The starting design was an antibody Fv, with a heavy chain (HC) and a light chain (LC), set against a helix and the neighbouring strands and loops of the UPF0102 protein USCGTAYLOR_00065 from Gammaproteobacteria. All structures and outcomes here are a structural model's predictions, unverified by experiment.

Target, possibly one domain of the protein: MKTGERGAWAESIALRYLGARGLRLLTRNYRCLAGEIDIVMKDNDTLVFIEVRYRASTDYGSPLETINHTKQTRILKTASHYLLTHRMSTGHAPCRFDVVVVTGVKPCTEWIKAAFQA

Starting design, numbered sequentially along each chain: VH: EVQLVQSGAEVKKPGASVKVSCKASGYTFTDEFVYWVRQAPGQGLEWIGEIYTEPDYTNFNEKFKSRATLTVDTSTSTAYLELSSLRSEDTAVYYCARNGGMRYWGQGTLVTVSS VL: DIQMTQSPSSLSASVGDRVTITCKASQNINDDLAWFQQKPGKAPKGLIRSTSTLYSGVPSRFSGSGSGTDFTLTISSLQPEDFATYYCQQYRSFPPTFGQGTKVEIK

The predicted pose of the binder on its target:
Amino acid sequence: MKTGERGAWAESIALRYLGARGLRLLTRNYRCLAGEIDIVMKDNDTLVFIEVRYRASTDYGSPLETINHTKQTRILKTASHYLLTHRMSTGHAPCRFDVVVVTGVKPCTEWIKAAFQA
Amino acid sequence: EVQLVQSGAEVKKPGASVKVSCKASGYTFTDEFVYWVRQAPGQGLEWIGEIYTEPDYTNFNEKFKSRATLTVDTSTSTAYLELSSLRSEDTAVYYCARNGGMRYWGQGTLVTVSS
Amino acid sequence: DIQMTQSPSSLSASVGDRVTITCKASQNINDDLAWFQQKPGKAPKGLIRSTSTLYSGVPSRFSGSGSGTDFTLTISSLQPEDFATYYCQQYRSFPPTFGQGTKVEIK
Repeated sequence: MKTGERGAWAESIALRYLGARGLRLLTRNYRCLAGEIDIVMKDNDTLVFIEVRYRASTDYGSPLETINHTKQTRILKTASHYLLTHRMSTGHAPCRFDVVVVTGVKPCTEWIKAAFQA
Repeated sequence: EVQLVQSGAEVKKPGASVKVSCKASGYTFTDEFVYWVRQAPGQGLEWIGEIYTEPDYTNFNEKFKSRATLTVDTSTSTAYLELSSLRSEDTAVYYCARNGGMRYWGQGTLVTVSS
Repeated sequence: DIQMTQSPSSLSASVGDRVTITCKASQNINDDLAWFQQKPGKAPKGLIRSTSTLYSGVPSRFSGSGSGTDFTLTISSLQPEDFATYYCQQYRSFPPTFGQGTKVEIK
């Protein structure tokens, strides 16, 4: 499985998992000049911006340690663009930034709520 | 009102294929997974696979991966399961389900495989 | 694959009884467990997700609890419409897998 195919597969696993947890999909693969966000969902009244990470095993370090400040900044800027573009539908909804880690080929999913802050 | 309406019962011989349809009524498949589950007579539930309404995302129970094909026709709001190389063990009611955690299910399609 | 084992396989109860059904996973699934209800001749429907979260419209007499490997569905005061087969399902590990079911019958 090539890197691009692995990423899309991991996103589909994450999307299924979060859907089963009751989140509602708004947009996937949201892009602007500032960057991209893998998944945008609604958790009740909370707008959730989700980064999906894949790892082959748990032998690697913390998933949060692999999301550097540059990546976080790009995600925050992209989320701001989303909010501006969708102002009529997002209103004053609280926002949250989550990480979903998909591990292995018979994958397990780990959901890390509020993984970083704006 | 939203319903998932499945195609009618089918009788097949071993080695044949079957294609079961699942149509949304009063609702368009958009940005959600459609799940497929089967139930052999008098038995429990077995998860087959899932397809996102955009065709880039399909995931299968490995048991079925070589024989199952999932498709969606968004213009008709219809999902399809095709299962090939049928055996008598494939005799079951086949269900489609939707909404995140499989909250809503179609009425089921009985597929009988016998010689 | 994660194996889900339900107990009992069947039970008989009267209207008004408290009914408890257990579900055991072969390995840790955190709280990633759902419950489904299937009436005879009908398709299943979702009752509970995330171990204890009822879907909208599900009566409050249904409740779920547990974590890790051991989970419970409770019906606090059984009603005539609750006679059905109940299934648990884990969705932490792929593929999702179901328990074998517990049939709740009229005593």

HC F33, Y52 and Y57 covered a patch formed by target S12, L15, R16, L25 and R28, and HC E50 made a salt bridge with target R16. Further along the helix, LC D31, D32, R49, S50 and Y91 surrounded target R21, while LC R92 and F94 held the target backbone at T109 and P107. Each variant was compared with the template, meaning the best design up to that point.

For predicted binding to the target, HC R103I was highly beneficial. Neither side chain at this CDR-H3 position made steady contact with the target, although LC P96 now packed against target R16. Replacing a long cation with a branched hydrocarbon may have helped indirectly, but the contacts do not account for so large a gain. This variant became the template.

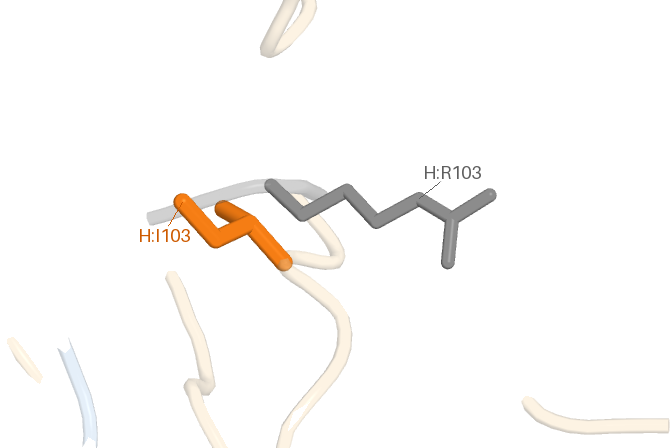
HC R103I, with no target residue near enough to draw; close-ups show the old side chain in gray, the new in orange and target residues in blue. Dashes in these pictures mark polar contacts in a single prediction; the discussion ignores those that don't recur across predictions.

Relative to the template, LC R49L + F94W was predicted to bind far worse. LC R49, a framework residue, had hydrogen-bonded to the backbone of target R21, which a leucine side chain cannot do. LC F94 had fitted against target I13 and P107, where tryptophan may be too large. The model could not place the variant reliably, and either substitution could be responsible.

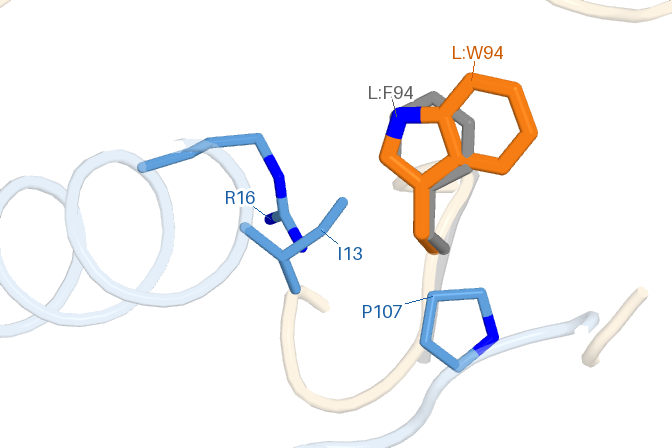
LC F94W, overlaid on the earlier pose, with target I13, R16 and P107.

The predicted effect of LC D32S + Y55K was much weaker binding. LC D32 had formed a salt bridge with target R21 and a hydrogen bond with target Y17, whereas LC Y55 only grazed target A20. No dependable pose emerged. Removing an acid and adding a lysine plausibly made the LC less welcoming to the target's arginine.

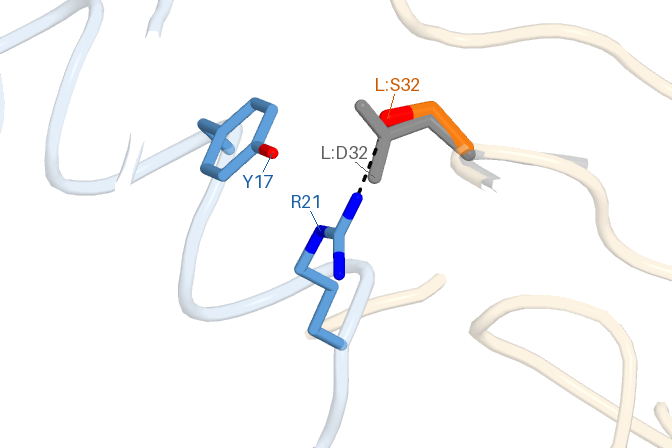
LC D32S with target Y17 and R21.

HC N59I + LC R49D was predicted to be very harmful. Isoleucine could not keep the hydrogen bond from HC N59 to target S12, and aspartate could not donate the one from LC R49 to the target backbone. The binding mode became uncertain. An extra acid near target R21 might look attractive, but this pair gave that idea no support.

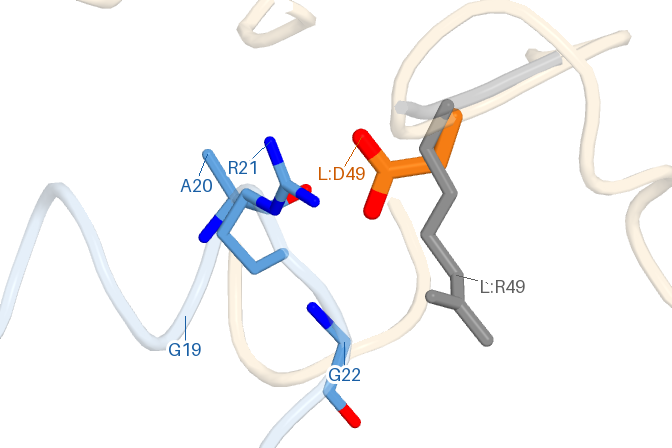
LC R49D, overlaid on the earlier pose, with target G19, A20, R21 and G22.

Compared with the template, HC D31V + LC R92N was expected to bind much more weakly. HC D31 had only brushed target L25, but LC R92 had used both its backbone and its side chain to bond to the backbone of target T109. Asparagine's shorter reach is a plausible cause, though the substitutions were not separated and no clear pose was found.

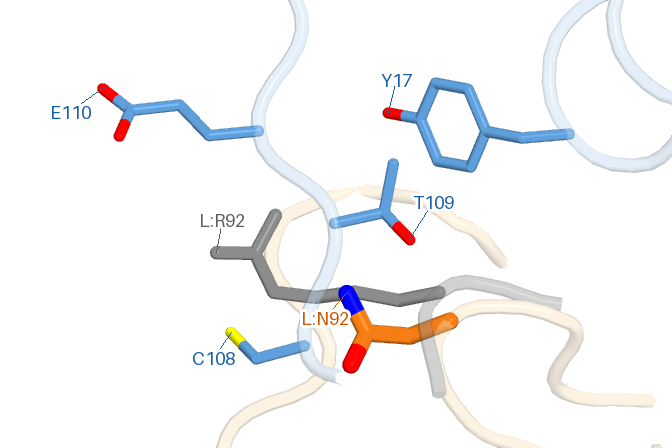
LC R92N with target Y17, C108, T109 and E110.

The expected effect of HC F33G + LC S50V was a large loss of binding. Glycine left no steady contact where the HC F33 ring had covered target S12, L15 and R16. Valine at LC 50 lay against target R21 but lacked serine's hydrogen bond to it. Lost packing and a lost polar partner may both have mattered.

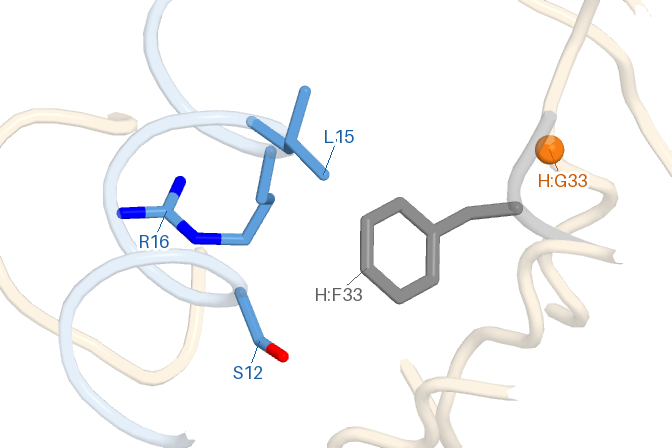
HC F33G with target S12, L15 and R16.

For modelled binding, LC D32L alone was severely harmful. Leucine is roughly aspartate's shape but offers neither a charge for target R21 nor a hydrogen bond for target Y17, and the Fv no longer settled into a convincing pose. This single substitution suggested that the carboxylate itself mattered.

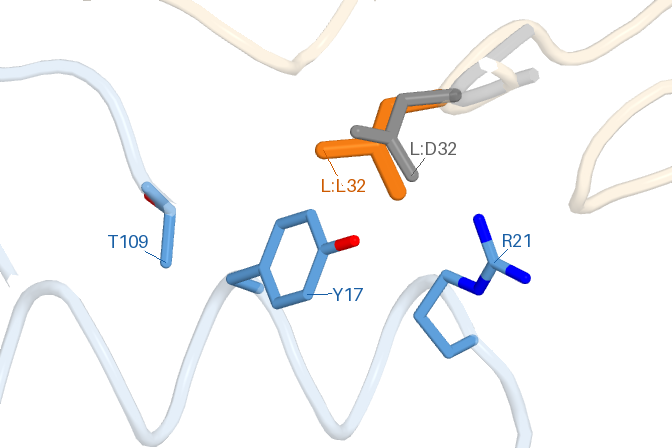
LC D32L, overlaid on the earlier pose, with target Y17, R21 and T109.

Against the template, HC D56G + LC D32P was predicted to bind far worse. HC D56 had no lasting target contact, while proline removed the LC D32 carboxylate and may also have constrained CDR-L1. The pose was again unreliable, in keeping with the other replacements of that acid.

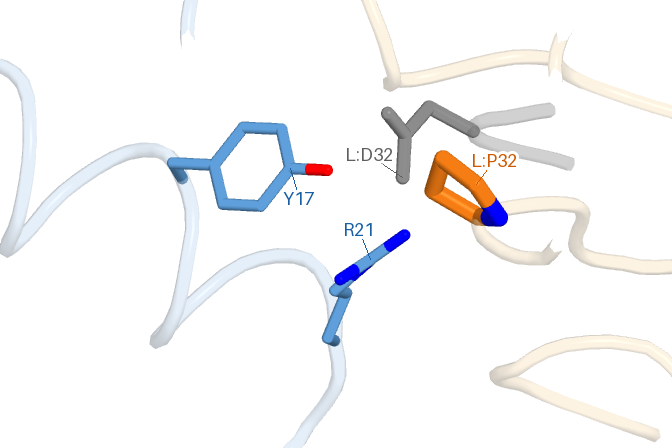
LC D32P with target Y17 and R21.

The computed effect of LC R92Y + S93I was that binding became much weaker. The pair replaced the arginine that bonded to target T109, along with a serine that skimmed target K106, P107 and C108. Bulky neighbours might disturb this close approach of backbones, but without a trustworthy pose that remained conjecture.

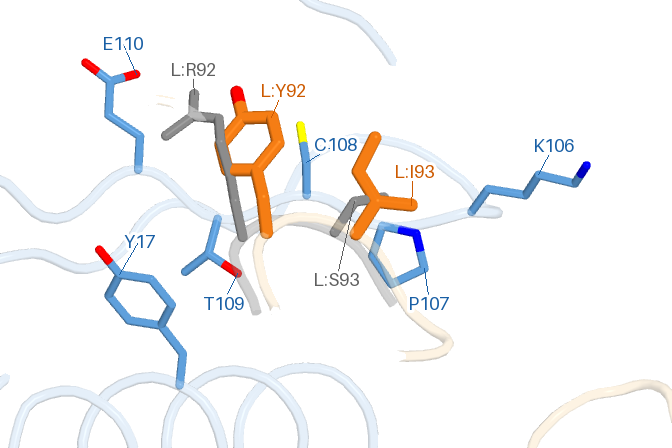
LC R92Y + S93I, overlaid on the earlier pose, with target Y17 and K106 through E110.

For predicted binding, HC Y52F + LC S93Y was beneficial. Without its hydroxyl, the HC 52 ring shifted from target L25 and R28 to target S12 and L15. The new LC tyrosine packed against target C108, and HC N99 came to rest on target G19. Either ring may have improved the fit, and both were carried into the new template.

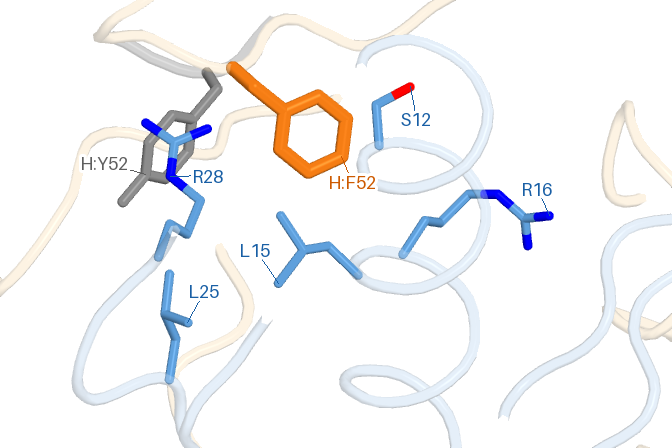
HC Y52F with target S12, L15, R16, L25 and R28.

Relative to that template, HC N99F + G100M was expected to bind worse. Phenylalanine lay on target G19 and A20 but gave up asparagine's hydrogen bond to the G19 backbone, and methionine found no steady partner. The backbones of HC T53 and E54 also lost the hydrogen bonds they had by then formed with target R28, suggesting that added bulk had displaced the HC.

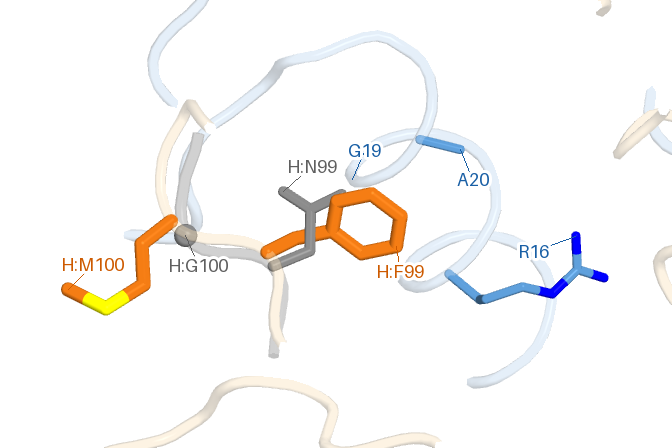
HC N99F + G100M with target R16, G19 and A20.

The modelled effect of LC P96I was far weaker binding. Isoleucine still touched target R16, as proline had, but HC F52 left target S12 and the HC T53 and E54 bonds to target R28 disappeared. Proline's compact, rigid ring may help set the geometry between the two chains.

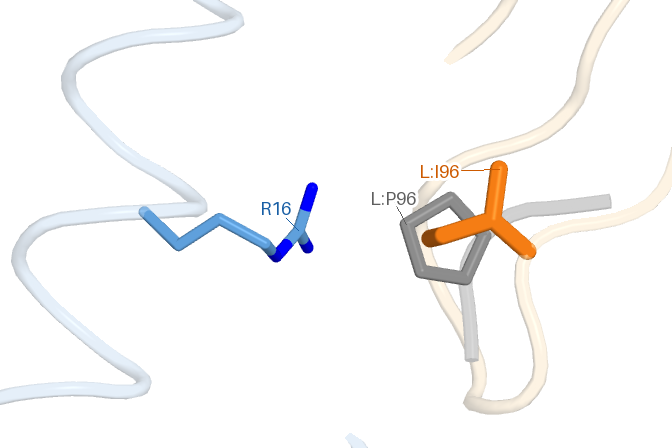
LC P96I with target R16.

HC G100M + M102E was predicted to be beneficial. This time, with HC N99 retained, methionine reached target L15 and L25, a hydrophobic patch suited to its flexible side chain. HC N99 eased off target G19, while HC G101 gained backbone-to-backbone hydrogen bonds with target G19 and L23. HC E102 made no steady contact, so its share of the gain was unknown. The pair joined the template.

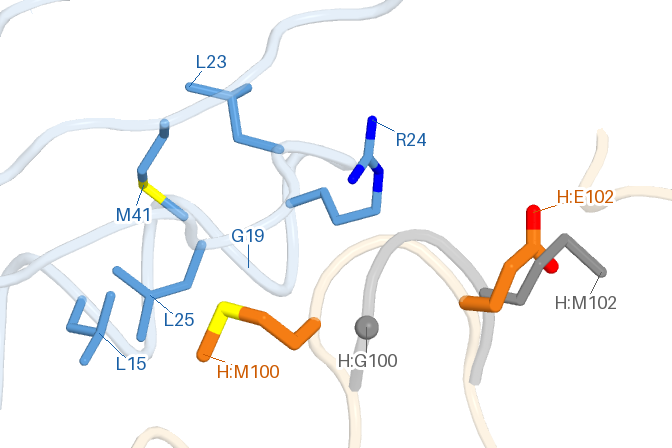
HC G100M + M102E with target L15, G19, L23, R24, L25 and M41.

Compared with the updated template, HC N99F was predicted to bind worse. The ring packed against target R16, G19 and A20, far more than asparagine had, and HC F33 also gained packing. However, HC G101 lost its bond to target G19, HC F52 left target S12, and HC Y57 left target W9. Extra contact apparently did not repay the disruption.

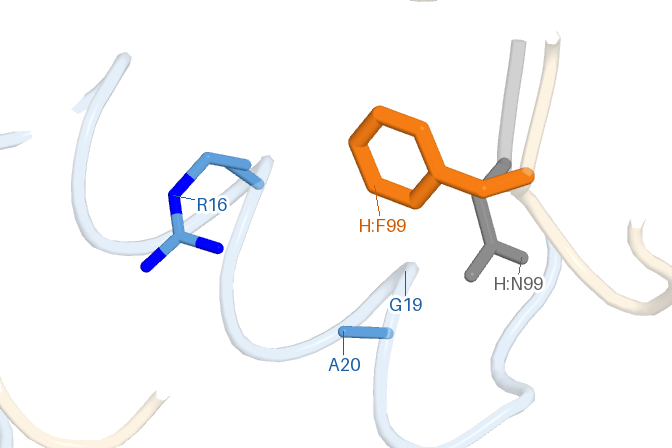
HC N99F with target R16, G19 and A20.

The expected effect of HC N99F + LC P96I was much weaker binding. Phenylalanine pressed on target R16 and A20, while isoleucine scarcely reached target R16. HC N59 lost its hydrogen bonds to target W9 and S12. Each substitution had been unfavourable alone, and combining them brought no rescue.

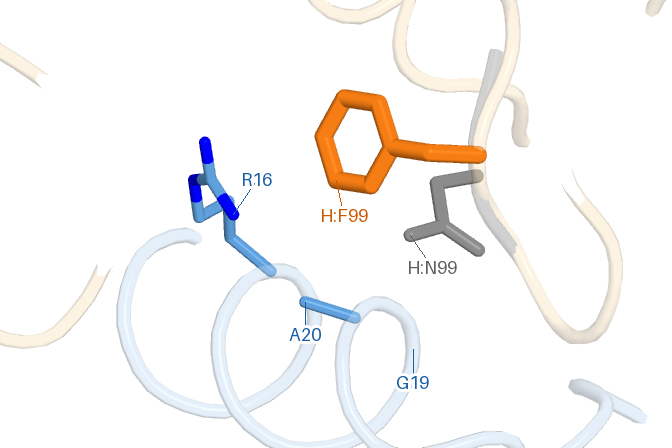
HC N99F with target R16, G19 and A20.

For computed binding, HC N99G + LC D32A was very harmful. Glycine gave up asparagine's light touch on target G19 and A20, and alanine only grazed target Y17 and R21, without the hydrogen bond or salt bridge. HC N59 again lost its bonds. The missing acid could explain the result, so little could be concluded about the glycine.

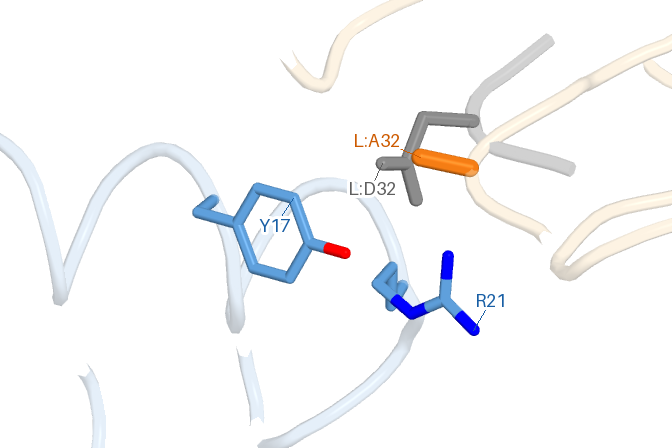
LC D32A with target Y17 and R21.

The best design overall carried HC Y52F + G100M + M102E + R103I and LC S93Y. It had a confidently modelled interface and was predicted to bind far better than the starting design.

Final design: VH: EVQLVQSGAEVKKPGASVKVSCKASGYTFTDEFVYWVRQAPGQGLEWIGEIFTEPDYTNFNEKFKSRATLTVDTSTSTAYLELSSLRSEDTAVYYCARNMGEIYWGQGTLVTVSS VL: DIQMTQSPSSLSASVGDRVTITCKASQNINDDLAWFQQKPGKAPKGLIRSTSTLYSGVPSRFSGSGSGTDFTLTISSLQPEDFATYYCQQYRYFPPTFGQGTKVEIK

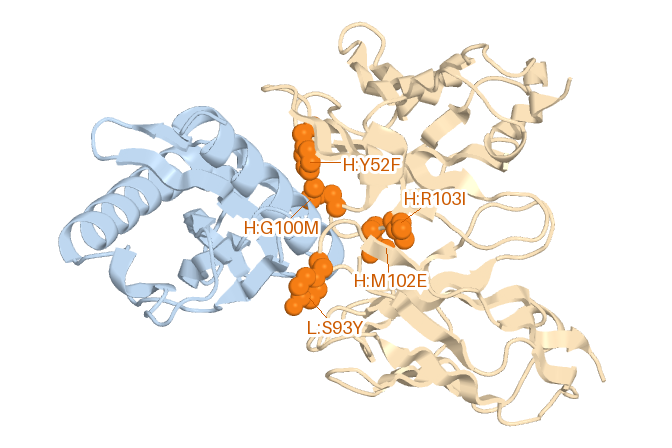
The final complex, with the target pale blue, the binder pale orange and the changed side chains as orange spheres.

For this target, the predictions favored acidic partners for the helix arginines: HC E50 for target R16, and LC D31 and D32 for target R21. The evidence was firmest for LC D32, since every variant lacking it fared much worse. They also favored aromatic rings at HC 33 and 52 and LC 91, 93 and 94, with methionine at HC 100 over target L15 and L25. Hydrogen bonds from HC N59 and G101 and LC R49, S50 and R92 completed the interface, and isoleucine was preferred to arginine at HC 103 despite making no steady contact. Several of these preferences rested only on paired substitutions or retained contacts. The clearest things to avoid were losing the acid at LC 32, putting a bulky ring at HC 99, and exchanging LC P96 for isoleucine.